Target: HEAT repeat-containing protein from Actinomycetes, possibly one domain of it: MTAAKRFERAMRLMRRHDPQSQEDGFRLLLPHAADHVGELLQAFADEHDHGLRCWLLELIGAARSPAALPLLVEQLHGDDTSLREWAARGLRLLDTKPAREHLWRARADGLIG

Starting binder, an antibody Fv with heavy (H:) and light (L:) variable domains, each numbered sequentially: VH: QVQLQESGPGLVKPSETLSLTCTVSGGPLITPGDSLTWIRQSPGKGLEWIGHIEYDGYTRYNPSLKSRLTISIDTSKTQFSLKLSSVTAADTAIYYCVRVDSPDNDVIWGQGTMVTVSS VL: DIQMTQSPSSLSASVGDRVTITCQASQDVEDYVNWYQQKPGKAPKLLIYDASSLQTGVPSRFSGSGSGTDFTFTISSLQPEDIATYFCQHDEIYPWAFGGGTKVEIK

Structure prediction before any mutation:
């Protein structure tokens, strides 16, 4: 199975209505998140379903890619509590100097605990 | 080269627990993205997927077997195992262990081991 | 759960004949269908993956086609070493499912 087919298959599974198929799709991508950073960023940008946006953001964090920093920071400062928490987890995993600085500021501003 | 070998008792009494082990040689047991799978083959049902276990211990089981089934990993022994409780004659089959390698899309089968459920 | 219905269950052909085996999935599986060869006493061997992709080291006389629910496996010119049982299998979702098999014999 090619990397492109993996991403498409995983997204199809995560968009199904049953929780087990959704988890199967998430788990298909999780160990390969670093291979799909661009696709994950685009999918998050295009997605409107809140649950799927949370799973995509978790996968984006798991990729540990500096390319995700702008999105993680944007969600850290957004109005959605769940996405803010996933963004904070993603920044902790990334653990670059800019990521640590954004986390420190967000805690100081009371956005996260 | 990676090889898989099933082992366990060939004869199991009804109502007892079938217990099989698969040993992986020529490489690591599993890496992230790989899965370790059990498949069985019988004259009555043909080839049947039993379930799998992933690198971090996450399992997926065939719904028809789920209530009786445990798959587990022992990384210290480079092996993974199958336990199927409360067996009947319907569980008589050749059991295969299979590793699905994510990076290369390889599917590596063991040789199979015959298990007969009989009084 | 998705079932795979394979036909025929057996066939007999001469060396050099074109052999065709079909599978039908009970639901759309896109192109997530694999074809296996199994010789007596051996584990199944993957020949075709993703409906039409030839596995490394597999002779080019083996081919596959189809998408959605209807799939075809072809041996363009049957050889004596191709005596085996052939299985289709989908891996679109869990549980995986296999076809009932097609036993291929030489006349």
């Amino acid at each position: 199975m090619t990397a492109a087919k993996r991403f498409e298959r995983a997204m199809r599974l995560m968009r199904r209505h049953d929780p087990q198929s959704q988890e199967d799709g998430f788990r298909l991508l999780l160990p390969h998140a670093a291979d799909h950073v661009g696709e994950l960023l685009q999918a998050f940008a295009d997605e409107h379903d809140h649950g799927l946006r949370c799973w995509l953001l978790e996968l984006i964090g798991a990729a540990r890619s500096p390319a995700a920093l702008p999105l993680l920071v944007e969600q850290l400062h957004g109005d959605d509590t769940s996405l803010r928490e996933w963004a904070a987890r993603g920044l902790r995993l990334l653990d670059t100097k800019p990521a640590r600085e954004h986390l420190w500021r967000a805690r100081a501003d009371g956005l996260i605990g | 080269q990676v090889q898989l070998q099933e082992s366990g008792p060939g004869l199991v009494k009804p109502s007892e627990t079938l217990s099989l082990t698969c040993t992986v040689s020529g490489g690591p047991l599993i890496t992230p993205g790989d899965s370790l799978t059990w498949i069985r083959q019988s004259p009555g049902k043909g080839l049947e997927w039993i379930g799998h276990i992933e690198y971090d211990g996450y399992t997926r089981y065939n719904p028809s077997l789920k209530s009786r089934l445990t798959i587990s990993i022992d990384t210290s022994k480079t092996q993974f195992s199958l336990k199927l409780s409360s067996v009947t004659a319907a569980d008589t089959a050749i059991y295969y262990c299979v590793r699905v390698d994510s990076p290369d899309n390889d599917v590596i089968w063991g040789q199979g081991t015959m298990v007969t459920v009989s009084s | 759960d998705i079932q795979m219905t394979q036909s025929p269950s057996s066939l007999s052909a001469s060396v050099g004949d074109r052999v065709t085996i079909t599978c039908q999935a009970s639901q759309d599986v896109e192109d997530y269908v694999n074809w296996y060869q199994q010789k007596p006493g051996k584990a199944p061997k993957l020949l075709i993956y993703d409906a039409s992709s030839l596995q490394t080291g597999v002779p080019s006389r083996f081919s596959g086609s189809g998408s959605g629910t209807d799939f075809t496996f072809t041996i363009s010119s049957l050889q004596p070493e191709d005596i085996a049982t052939y299985f289709c299998q989908h891996d679109e979702i869990y549980p995986w499912a296999f076809g009932g098999g097609t036993k291929v014999e030489i006349k």

All structures and binding effects described here were computed from models, and none has been tested by experiment.

## Variant 1: H: arginine 60 to lysine

The H: arginine 60 to lysine variant was predicted to leave this binder far less able to bind the target. H:Arg60, in the second heavy-chain loop (CDR-H2), had rested against target Gln20 and formed a salt bridge with target Asp24. With lysine, the model gave no trustworthy placement of the binder. Lysine is also positively charged, so charge alone was probably not enough; arginine's larger, flatter head group may have mattered.

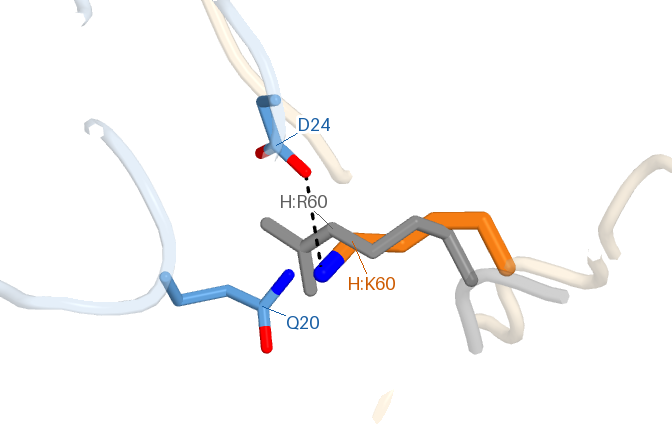
H: arginine 60 to lysine, near target Gln20 and Asp24, with the old side chain in gray, the new one in orange and the target's residues in blue. These views use one predicted model apiece and draw its polar contacts as dashes; the description keeps to bonds found in a majority of the models.

## Variant 2: H: tyrosine 58 to methionine

With the starting design as the baseline, H: tyrosine 58 to methionine was predicted to lower affinity for the target sharply. H:Tyr58, also in CDR-H2, had hydrogen-bonded to target Gln20 and lain against target Glu23 and Arg27. The methionine variant had no reliable modelled pose, so its new contacts could not be read. Methionine is greasy and flexible, and it lacks both the ring and the hydroxyl, a likely poor match for such polar neighbors.

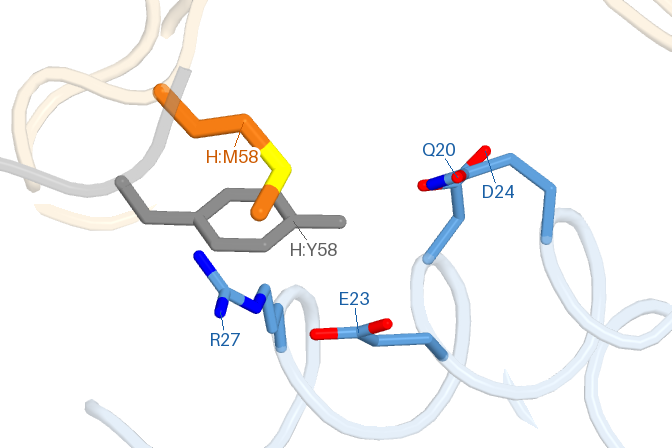
H: tyrosine 58 to methionine, with target Gln20, Glu23, Asp24 and Arg27.

## Variant 3: L: glutamate 92 to aspartate

Predicted binding verdict, L: glutamate 92 to aspartate in the binder: improved. This change was carried forward. L:Glu92, in the third light-chain loop (CDR-L3), had met target Arg9 only through a backbone hydrogen bond. L:Asp92 instead used its side chain, lying against target Arg12 and forming a salt bridge with it. Nearby, L:Asp28 gained a backbone hydrogen bond to Arg12, L:Tyr32 reached Arg12 as well, and L:Asp50 formed a salt bridge with target Arg9. The shorter acid probably suited this arginine-rich patch better.

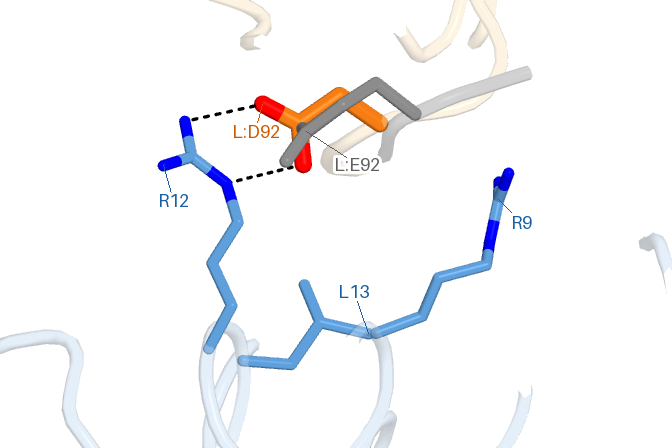
L: glutamate 92 to aspartate, with target Arg9, Arg12 and Leu13.

## Variant 4: L: glutamate 30 to glutamine

The L: glutamate 30 to glutamine variant was predicted to be about as able to bind the target as the best design so far, which stayed unchanged. L:Glu30, in CDR-L1, had formed a salt bridge with target Arg12 and lain against it. Glutamine kept the touch but, being neutral, lost the salt bridge. Meanwhile L:Tyr32 gained a hydrogen bond to target Glu8, while L:Asp31 came close to that same negative residue. These gains and losses may have roughly cancelled.

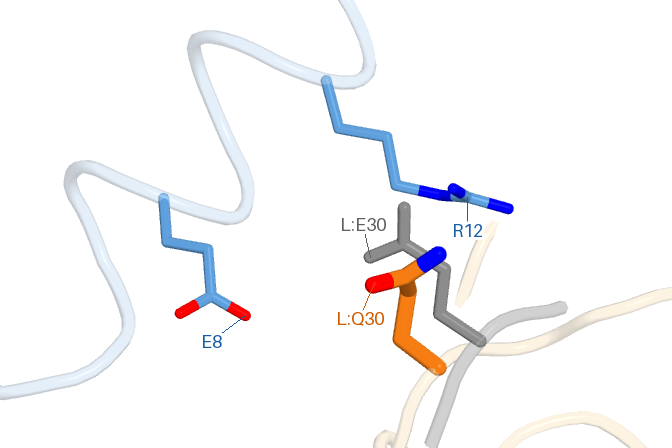
L: glutamate 30 to glutamine, with target Glu8 and Arg12.

## Variant 5: L: asparagine 34 to aspartate and L: aspartate 92 to leucine

With the best design so far as the baseline, this pair of changes was predicted to lower affinity for the target by a large margin, and neither was kept. L:Asn34, in CDR-L1, had made only slight contact with target Met1, whereas L:Asp92 had held target Arg12 by a salt bridge. The model found no dependable pose for the double variant. Leucine cannot pair with a positive charge, which may have contributed, but the two changes were not tested separately.

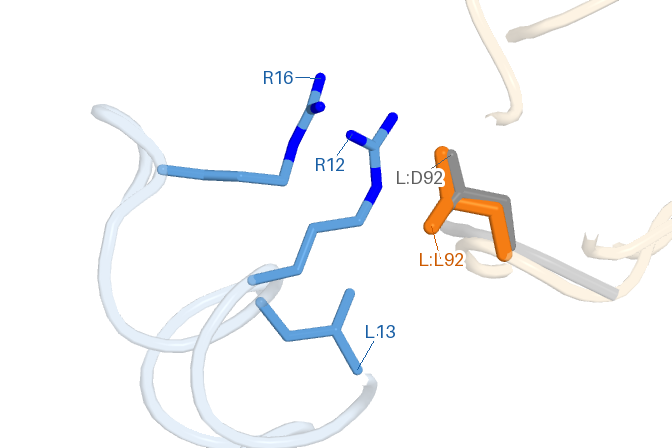
L: aspartate 92 to leucine, laid onto the earlier design's pose, with target Arg12, Leu13 and Arg16.

## Variant 6: H: tyrosine 58 to glutamate and L: glutamine 27 to tyrosine

Predicted binding verdict, H: tyrosine 58 to glutamate with L: glutamine 27 to tyrosine: much worsened. Neither change was kept. H:Tyr58 still sat among target Gln20, Glu23 and Arg27, while L:Gln27, in CDR-L1, only grazed target Arg16. No credible pose emerged for the pair. Glutamate would bring a negative charge close to target Glu23, a plausible source of repulsion, though the share owed to each change is unknown.

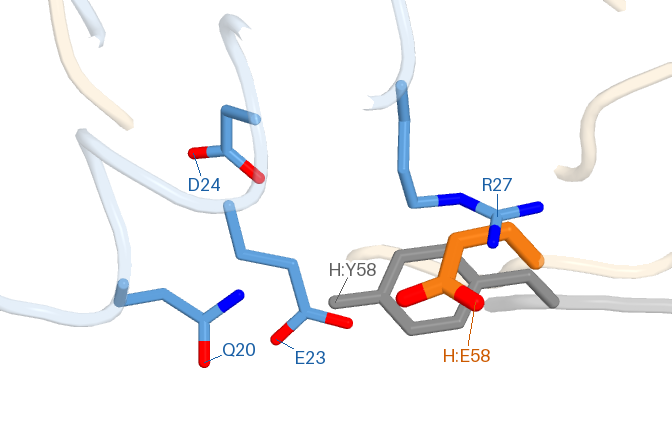
H: tyrosine 58 to glutamate, laid onto the earlier design's pose, with target Gln20, Glu23, Asp24 and Arg27.

## Variant 7: L: tyrosine 32 to aspartate

The L: tyrosine 32 to aspartate variant was predicted to leave this binder less able to bind the target, so tyrosine stayed. L:Tyr32, in CDR-L1, had spread its ring against target Arg9 and Arg12. Aspartate exchanged that for salt bridges with target Lys5 and Arg9. Gaining charge pairs did not rescue the variant; the lost aromatic surface was probably worth more here, where several binder acids already faced the basic patch.

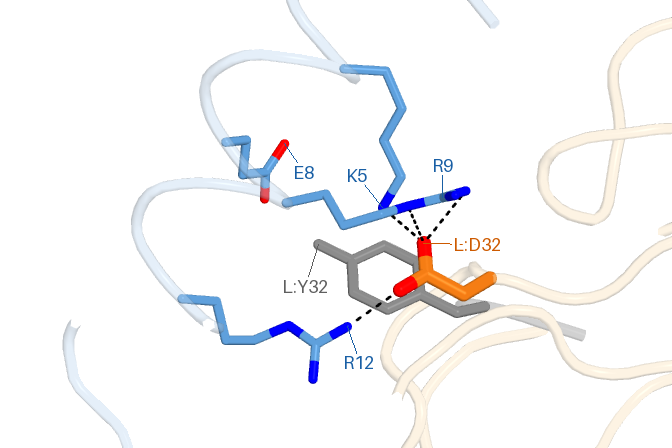
L: tyrosine 32 to aspartate, with target Lys5, Glu8, Arg9 and Arg12.

## Variant 8: H: aspartate 56 to serine and H: valine 100 to leucine

With the best design so far as the baseline, these two changes together were predicted to lower affinity for the target, and both were dropped. H:Asp56, in CDR-H2, had formed a salt bridge with target Arg27; H:Val100, in CDR-H3, had just met target Met1. Neither replacement held a lasting contact. H:Glu54 also lost its salt bridge with Arg27, and H:Ser102 its hydrogen bond to target His32. Serine's lack of charge probably weakened the hold on Arg27, but leucine's part could not be separated.

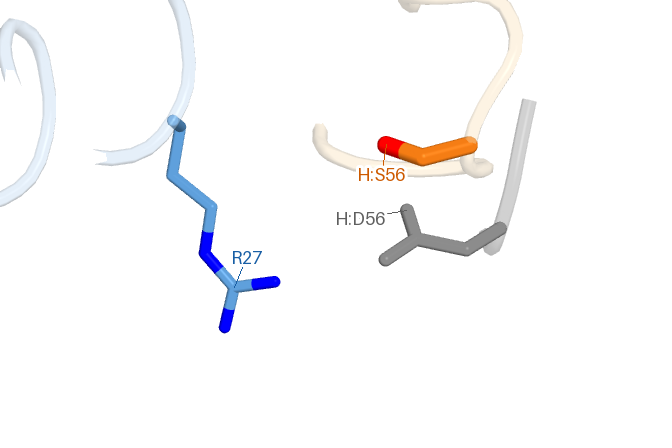
H: aspartate 56 to serine, with target Arg27.

## Variant 9: H: tyrosine 58 to aspartate

Predicted binding verdict, H: tyrosine 58 to aspartate in the binder: much worsened. The change was not kept. The tyrosine's hydrogen bond to target Gln20 and its contact with target Glu23 and Arg27 were at stake, and the model could not place the variant with confidence. Aspartate is small and negative, so it could neither replace the ring's surface nor sit comfortably near Glu23, a probable reason for the loss.

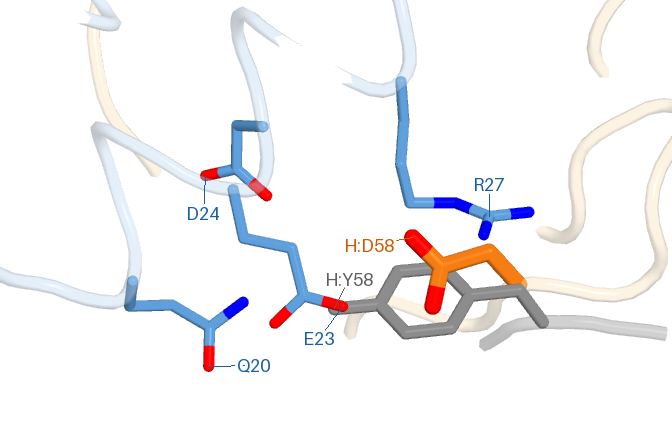
H: tyrosine 58 to aspartate, laid onto the earlier design's pose, with target Gln20, Glu23, Asp24 and Arg27.

## Variant 10: L: tyrosine 94 to leucine

The L: tyrosine 94 to leucine variant was predicted to leave this binder better able to bind the target, and leucine was carried forward. L:Tyr94, in CDR-L3, had lain against target Asp24, whereas leucine made only slight contact there. The contacts therefore do not explain the gain. They show only that the tyrosine's larger contact with Asp24 was not needed.

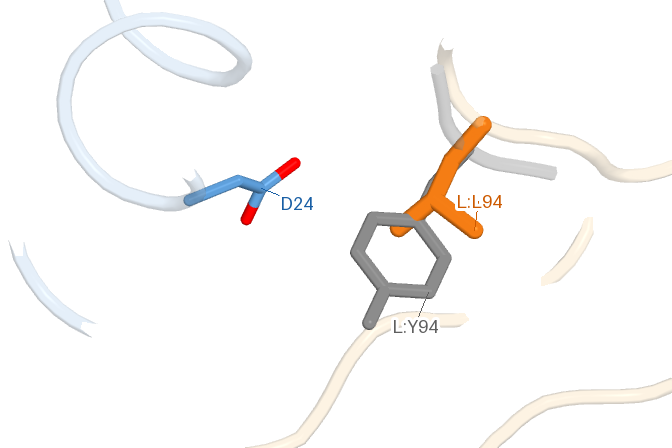
L: tyrosine 94 to leucine, with target Asp24.

## Variant 11: L: tyrosine 32 to asparagine and L: aspartate 92 to asparagine

With the best design so far as the baseline, this pair was predicted to lower affinity for the target greatly, and neither change was kept. L:Asn32 gave up the ring's contact with target Arg9 and Arg12 for a hydrogen bond to target Lys5. L:Asn92 lost the salt bridge with Arg12 and merely brushed target Arg9 and Leu13. The salt bridge between L:Asp50 and Arg9 disappeared too. H:Tyr58 gained hydrogen bonds to target Gln20 and Glu23, without making up the difference. Losing both a ring and a charge beside the arginines probably hurt, in unknown proportions.

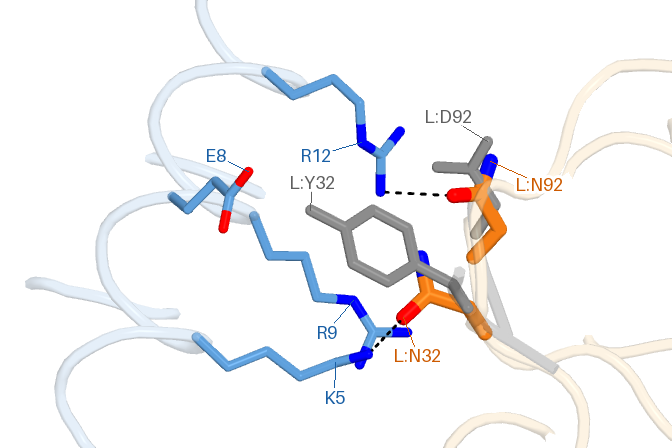
L: tyrosine 32 to asparagine and L: aspartate 92 to asparagine, with target Lys5, Glu8, Arg9 and Arg12.

## Variant 12: H: tyrosine 58 to histidine

Predicted binding verdict, H: tyrosine 58 to histidine in the binder: steady. The best design so far kept its tyrosine. There the tyrosine rested against target Glu23 and Arg27; histidine kept only the Arg27 contact. Histidine is smaller but still aromatic, and a flat ring against Arg27 may be what this position chiefly needs.

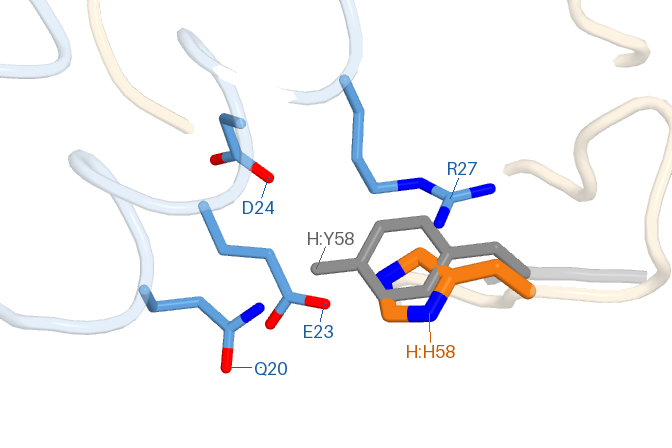
H: tyrosine 58 to histidine, with target Gln20, Glu23, Asp24 and Arg27.

## Variant 13: H: arginine 60 to glycine and L: leucine 94 to serine

The variant with H: arginine 60 to glycine and L: leucine 94 to serine was predicted to be far less able to bind the target, and neither change was kept. H:Arg60 had hydrogen-bonded to target Gln20 and formed a salt bridge with target Asp24, while L:Leu94 had only slight contact with Asp24. No firm pose was found for the pair. Glycine has no side chain with which to replace arginine's contacts, a likely contributor, though serine's effect remains unresolved.

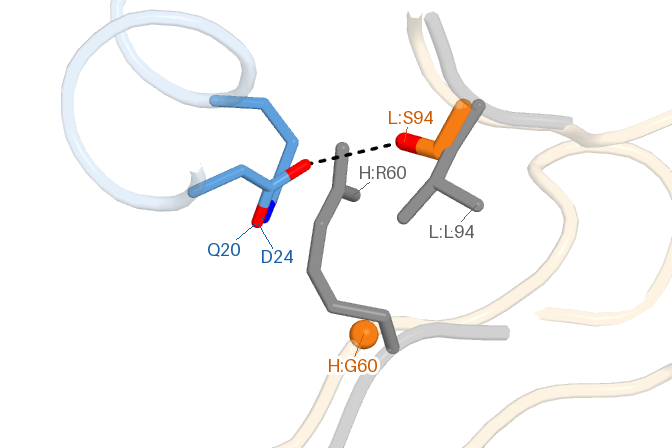
H: arginine 60 to glycine and L: leucine 94 to serine, with target Gln20 and Asp24.

## Variant 14: H: tyrosine 58 to serine

With the best design so far as the baseline, H: tyrosine 58 to serine was predicted to lower affinity for the target severely, and tyrosine was retained. Its contact with target Glu23 and Arg27 had no visible successor, because the variant's pose was unreliable. Serine keeps a hydroxyl but has no ring, which suggests that a hydroxyl alone could not do this job.

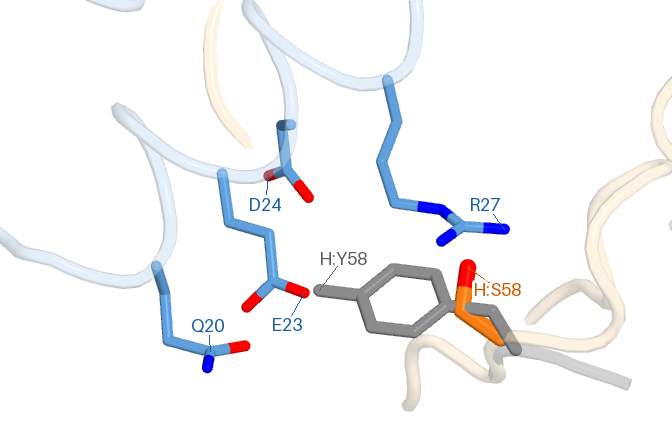
H: tyrosine 58 to serine, laid onto the earlier design's pose, with target Gln20, Glu23, Asp24 and Arg27.

## Variant 15: H: tyrosine 58 to glutamate and L: aspartate 92 to glutamate

Predicted binding verdict, H: tyrosine 58 to glutamate with L: aspartate 92 to glutamate: much worsened. Both changes were dropped. The first removed the ring beside target Glu23 and Arg27; the second restored the starting design's longer acid where L:Asp92 had paired with target Arg12. The model gave no usable pose. The loss of the ring is a reasonable suspect, but the pair leaves the blame undivided.

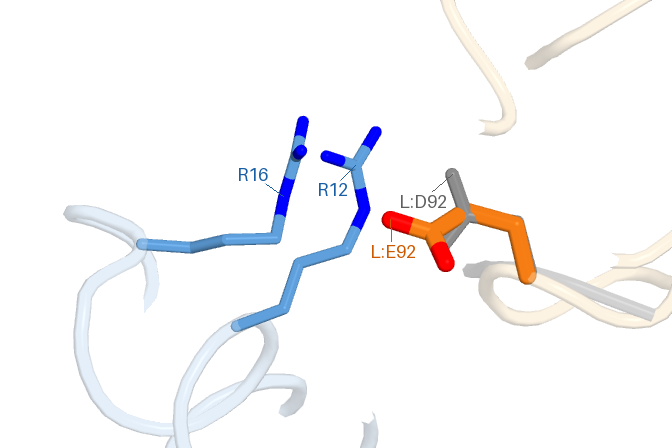
L: aspartate 92 to glutamate, laid onto the earlier design's pose, with target Arg12 and Arg16.

## Variant 16: H: asparagine 105 to methionine and L: tyrosine 49 to isoleucine

The variant with H: asparagine 105 to methionine and L: tyrosine 49 to isoleucine was predicted to be just as able to bind the target, and the best design so far stood. In CDR-H3, both H:Asn105 and its methionine replacement lay against target Met1. The framework residue L:Tyr49 had touched Met1 lightly, and isoleucine did the same while also reaching target Thr2. Contacts this similar fit an unchanged prediction.

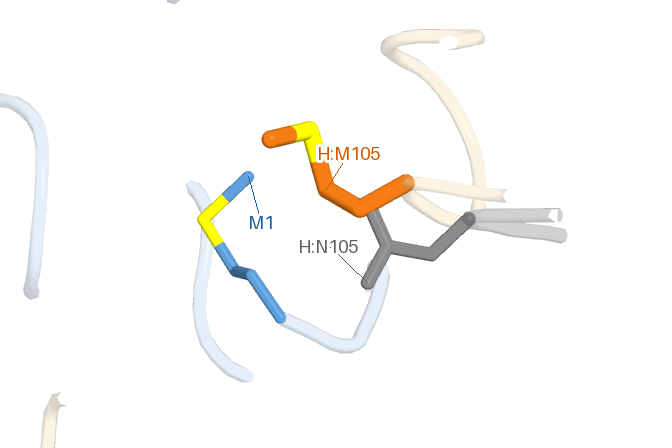
H: asparagine 105 to methionine, with target Met1.

## Variant 17: H: proline 103 to lysine and L: glutamate 30 to aspartate

With the best design so far as the baseline, this pair was predicted to raise affinity for the target, and both changes were carried forward. H:Pro103, in CDR-H3, had slight contact with target Met1; H:Lys103 had equally slight contact with target Ala3 and Arg6. L:Asp30 kept the salt bridge with target Arg12 but no longer crowded the like-charged target Glu8, as glutamate had. H:Ser102 gained a backbone hydrogen bond to Arg6, and L:Tyr49 and L:Asp91 settled against target Ala4 and Met1, while H:Asn105 lost its Met1 contact. Relief of repulsion at Glu8 may have helped, but the two changes were not separated.

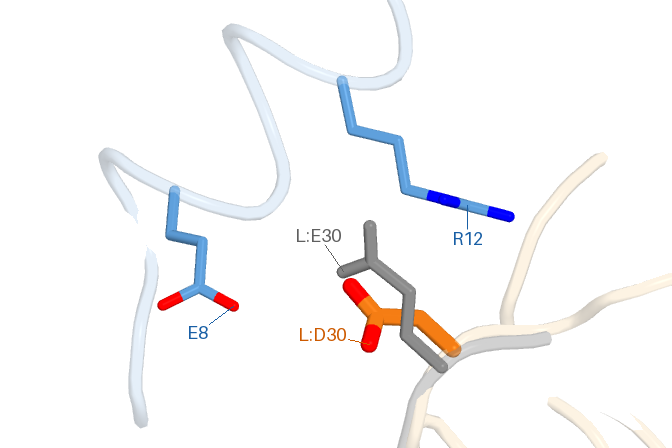
L: glutamate 30 to aspartate, with target Glu8 and Arg12.

## Variant 18: H: tyrosine 58 to histidine and L: aspartate 30 to glutamine

Predicted binding verdict, H: tyrosine 58 to histidine with L: aspartate 30 to glutamine: steady. Neither change was adopted. Histidine kept the contact with target Arg27 but lost those with target Gln20 and Glu23. Glutamine still lay against target Arg12, without the salt bridge. H:Asn105 gained contact with target Thr2, while L:Tyr49 lost target Ala4. The retained ring and the retained touch on Arg12 may have been enough to hold the prediction level.

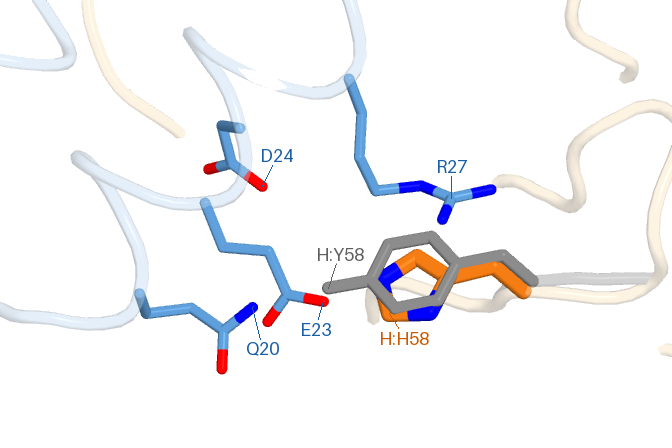
H: tyrosine 58 to histidine, with target Gln20, Glu23, Asp24 and Arg27.

## The final design

The overall best was the design carrying L: glutamate 92 to aspartate, L: tyrosine 94 to leucine, H: proline 103 to lysine and L: glutamate 30 to aspartate. It was predicted to bind far better than the starting design, with moderate confidence in its modelled interface.

Final design, heavy and light variable domains: VH: QVQLQESGPGLVKPSETLSLTCTVSGGPLITPGDSLTWIRQSPGKGLEWIGHIEYDGYTRYNPSLKSRLTISIDTSKTQFSLKLSSVTAADTAIYYCVRVDSKDNDVIWGQGTMVTVSS VL: DIQMTQSPSSLSASVGDRVTITCQASQDVDDYVNWYQQKPGKAPKLLIYDASSLQTGVPSRFSGSGSGTDFTFTISSLQPEDIATYFCQHDDILPWAFGGGTKVEIK

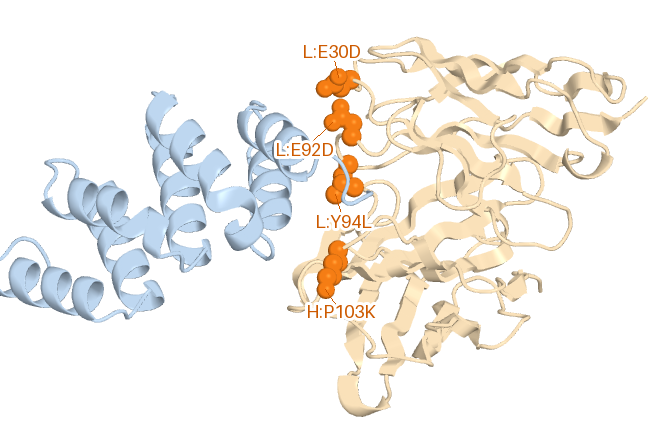
The whole final complex, with the target in pale blue, the binder in pale orange and the side chains that differ from the start as orange spheres.

## What this target wants from a binder

The predictions favored a binder that answers the target's charges while keeping aromatic rings against its arginines. On the heavy chain, position 58 called for a ring: tyrosine served best or equally well, histidine was tolerated, and methionine, aspartate and serine each failed badly in the model. Glutamate did too, though only alongside other changes. Position 60 favored arginine, facing target Gln20 and Asp24; even lysine was a poor substitute. An acid at position 56 appeared useful against target Arg27, but its replacement was tested only with a second change.

On the light chain, position 92 favored aspartate, near target Arg12. It was predicted to beat glutamate, while leucine and asparagine appeared only in pairs that did badly. Position 32 favored tyrosine against target Arg9 and Arg12, since an acid there was predicted to be worse despite new salt bridges. Position 30 was more forgiving: glutamine matched glutamate, and aspartate's apparent advantage arrived together with H:Lys103. Position 94 favored leucine over tyrosine, for reasons the contacts do not show.

What to avoid, on these predictions, is removing the ring at H:58, altering H:Arg60, or trading L:Tyr32 for one more charge.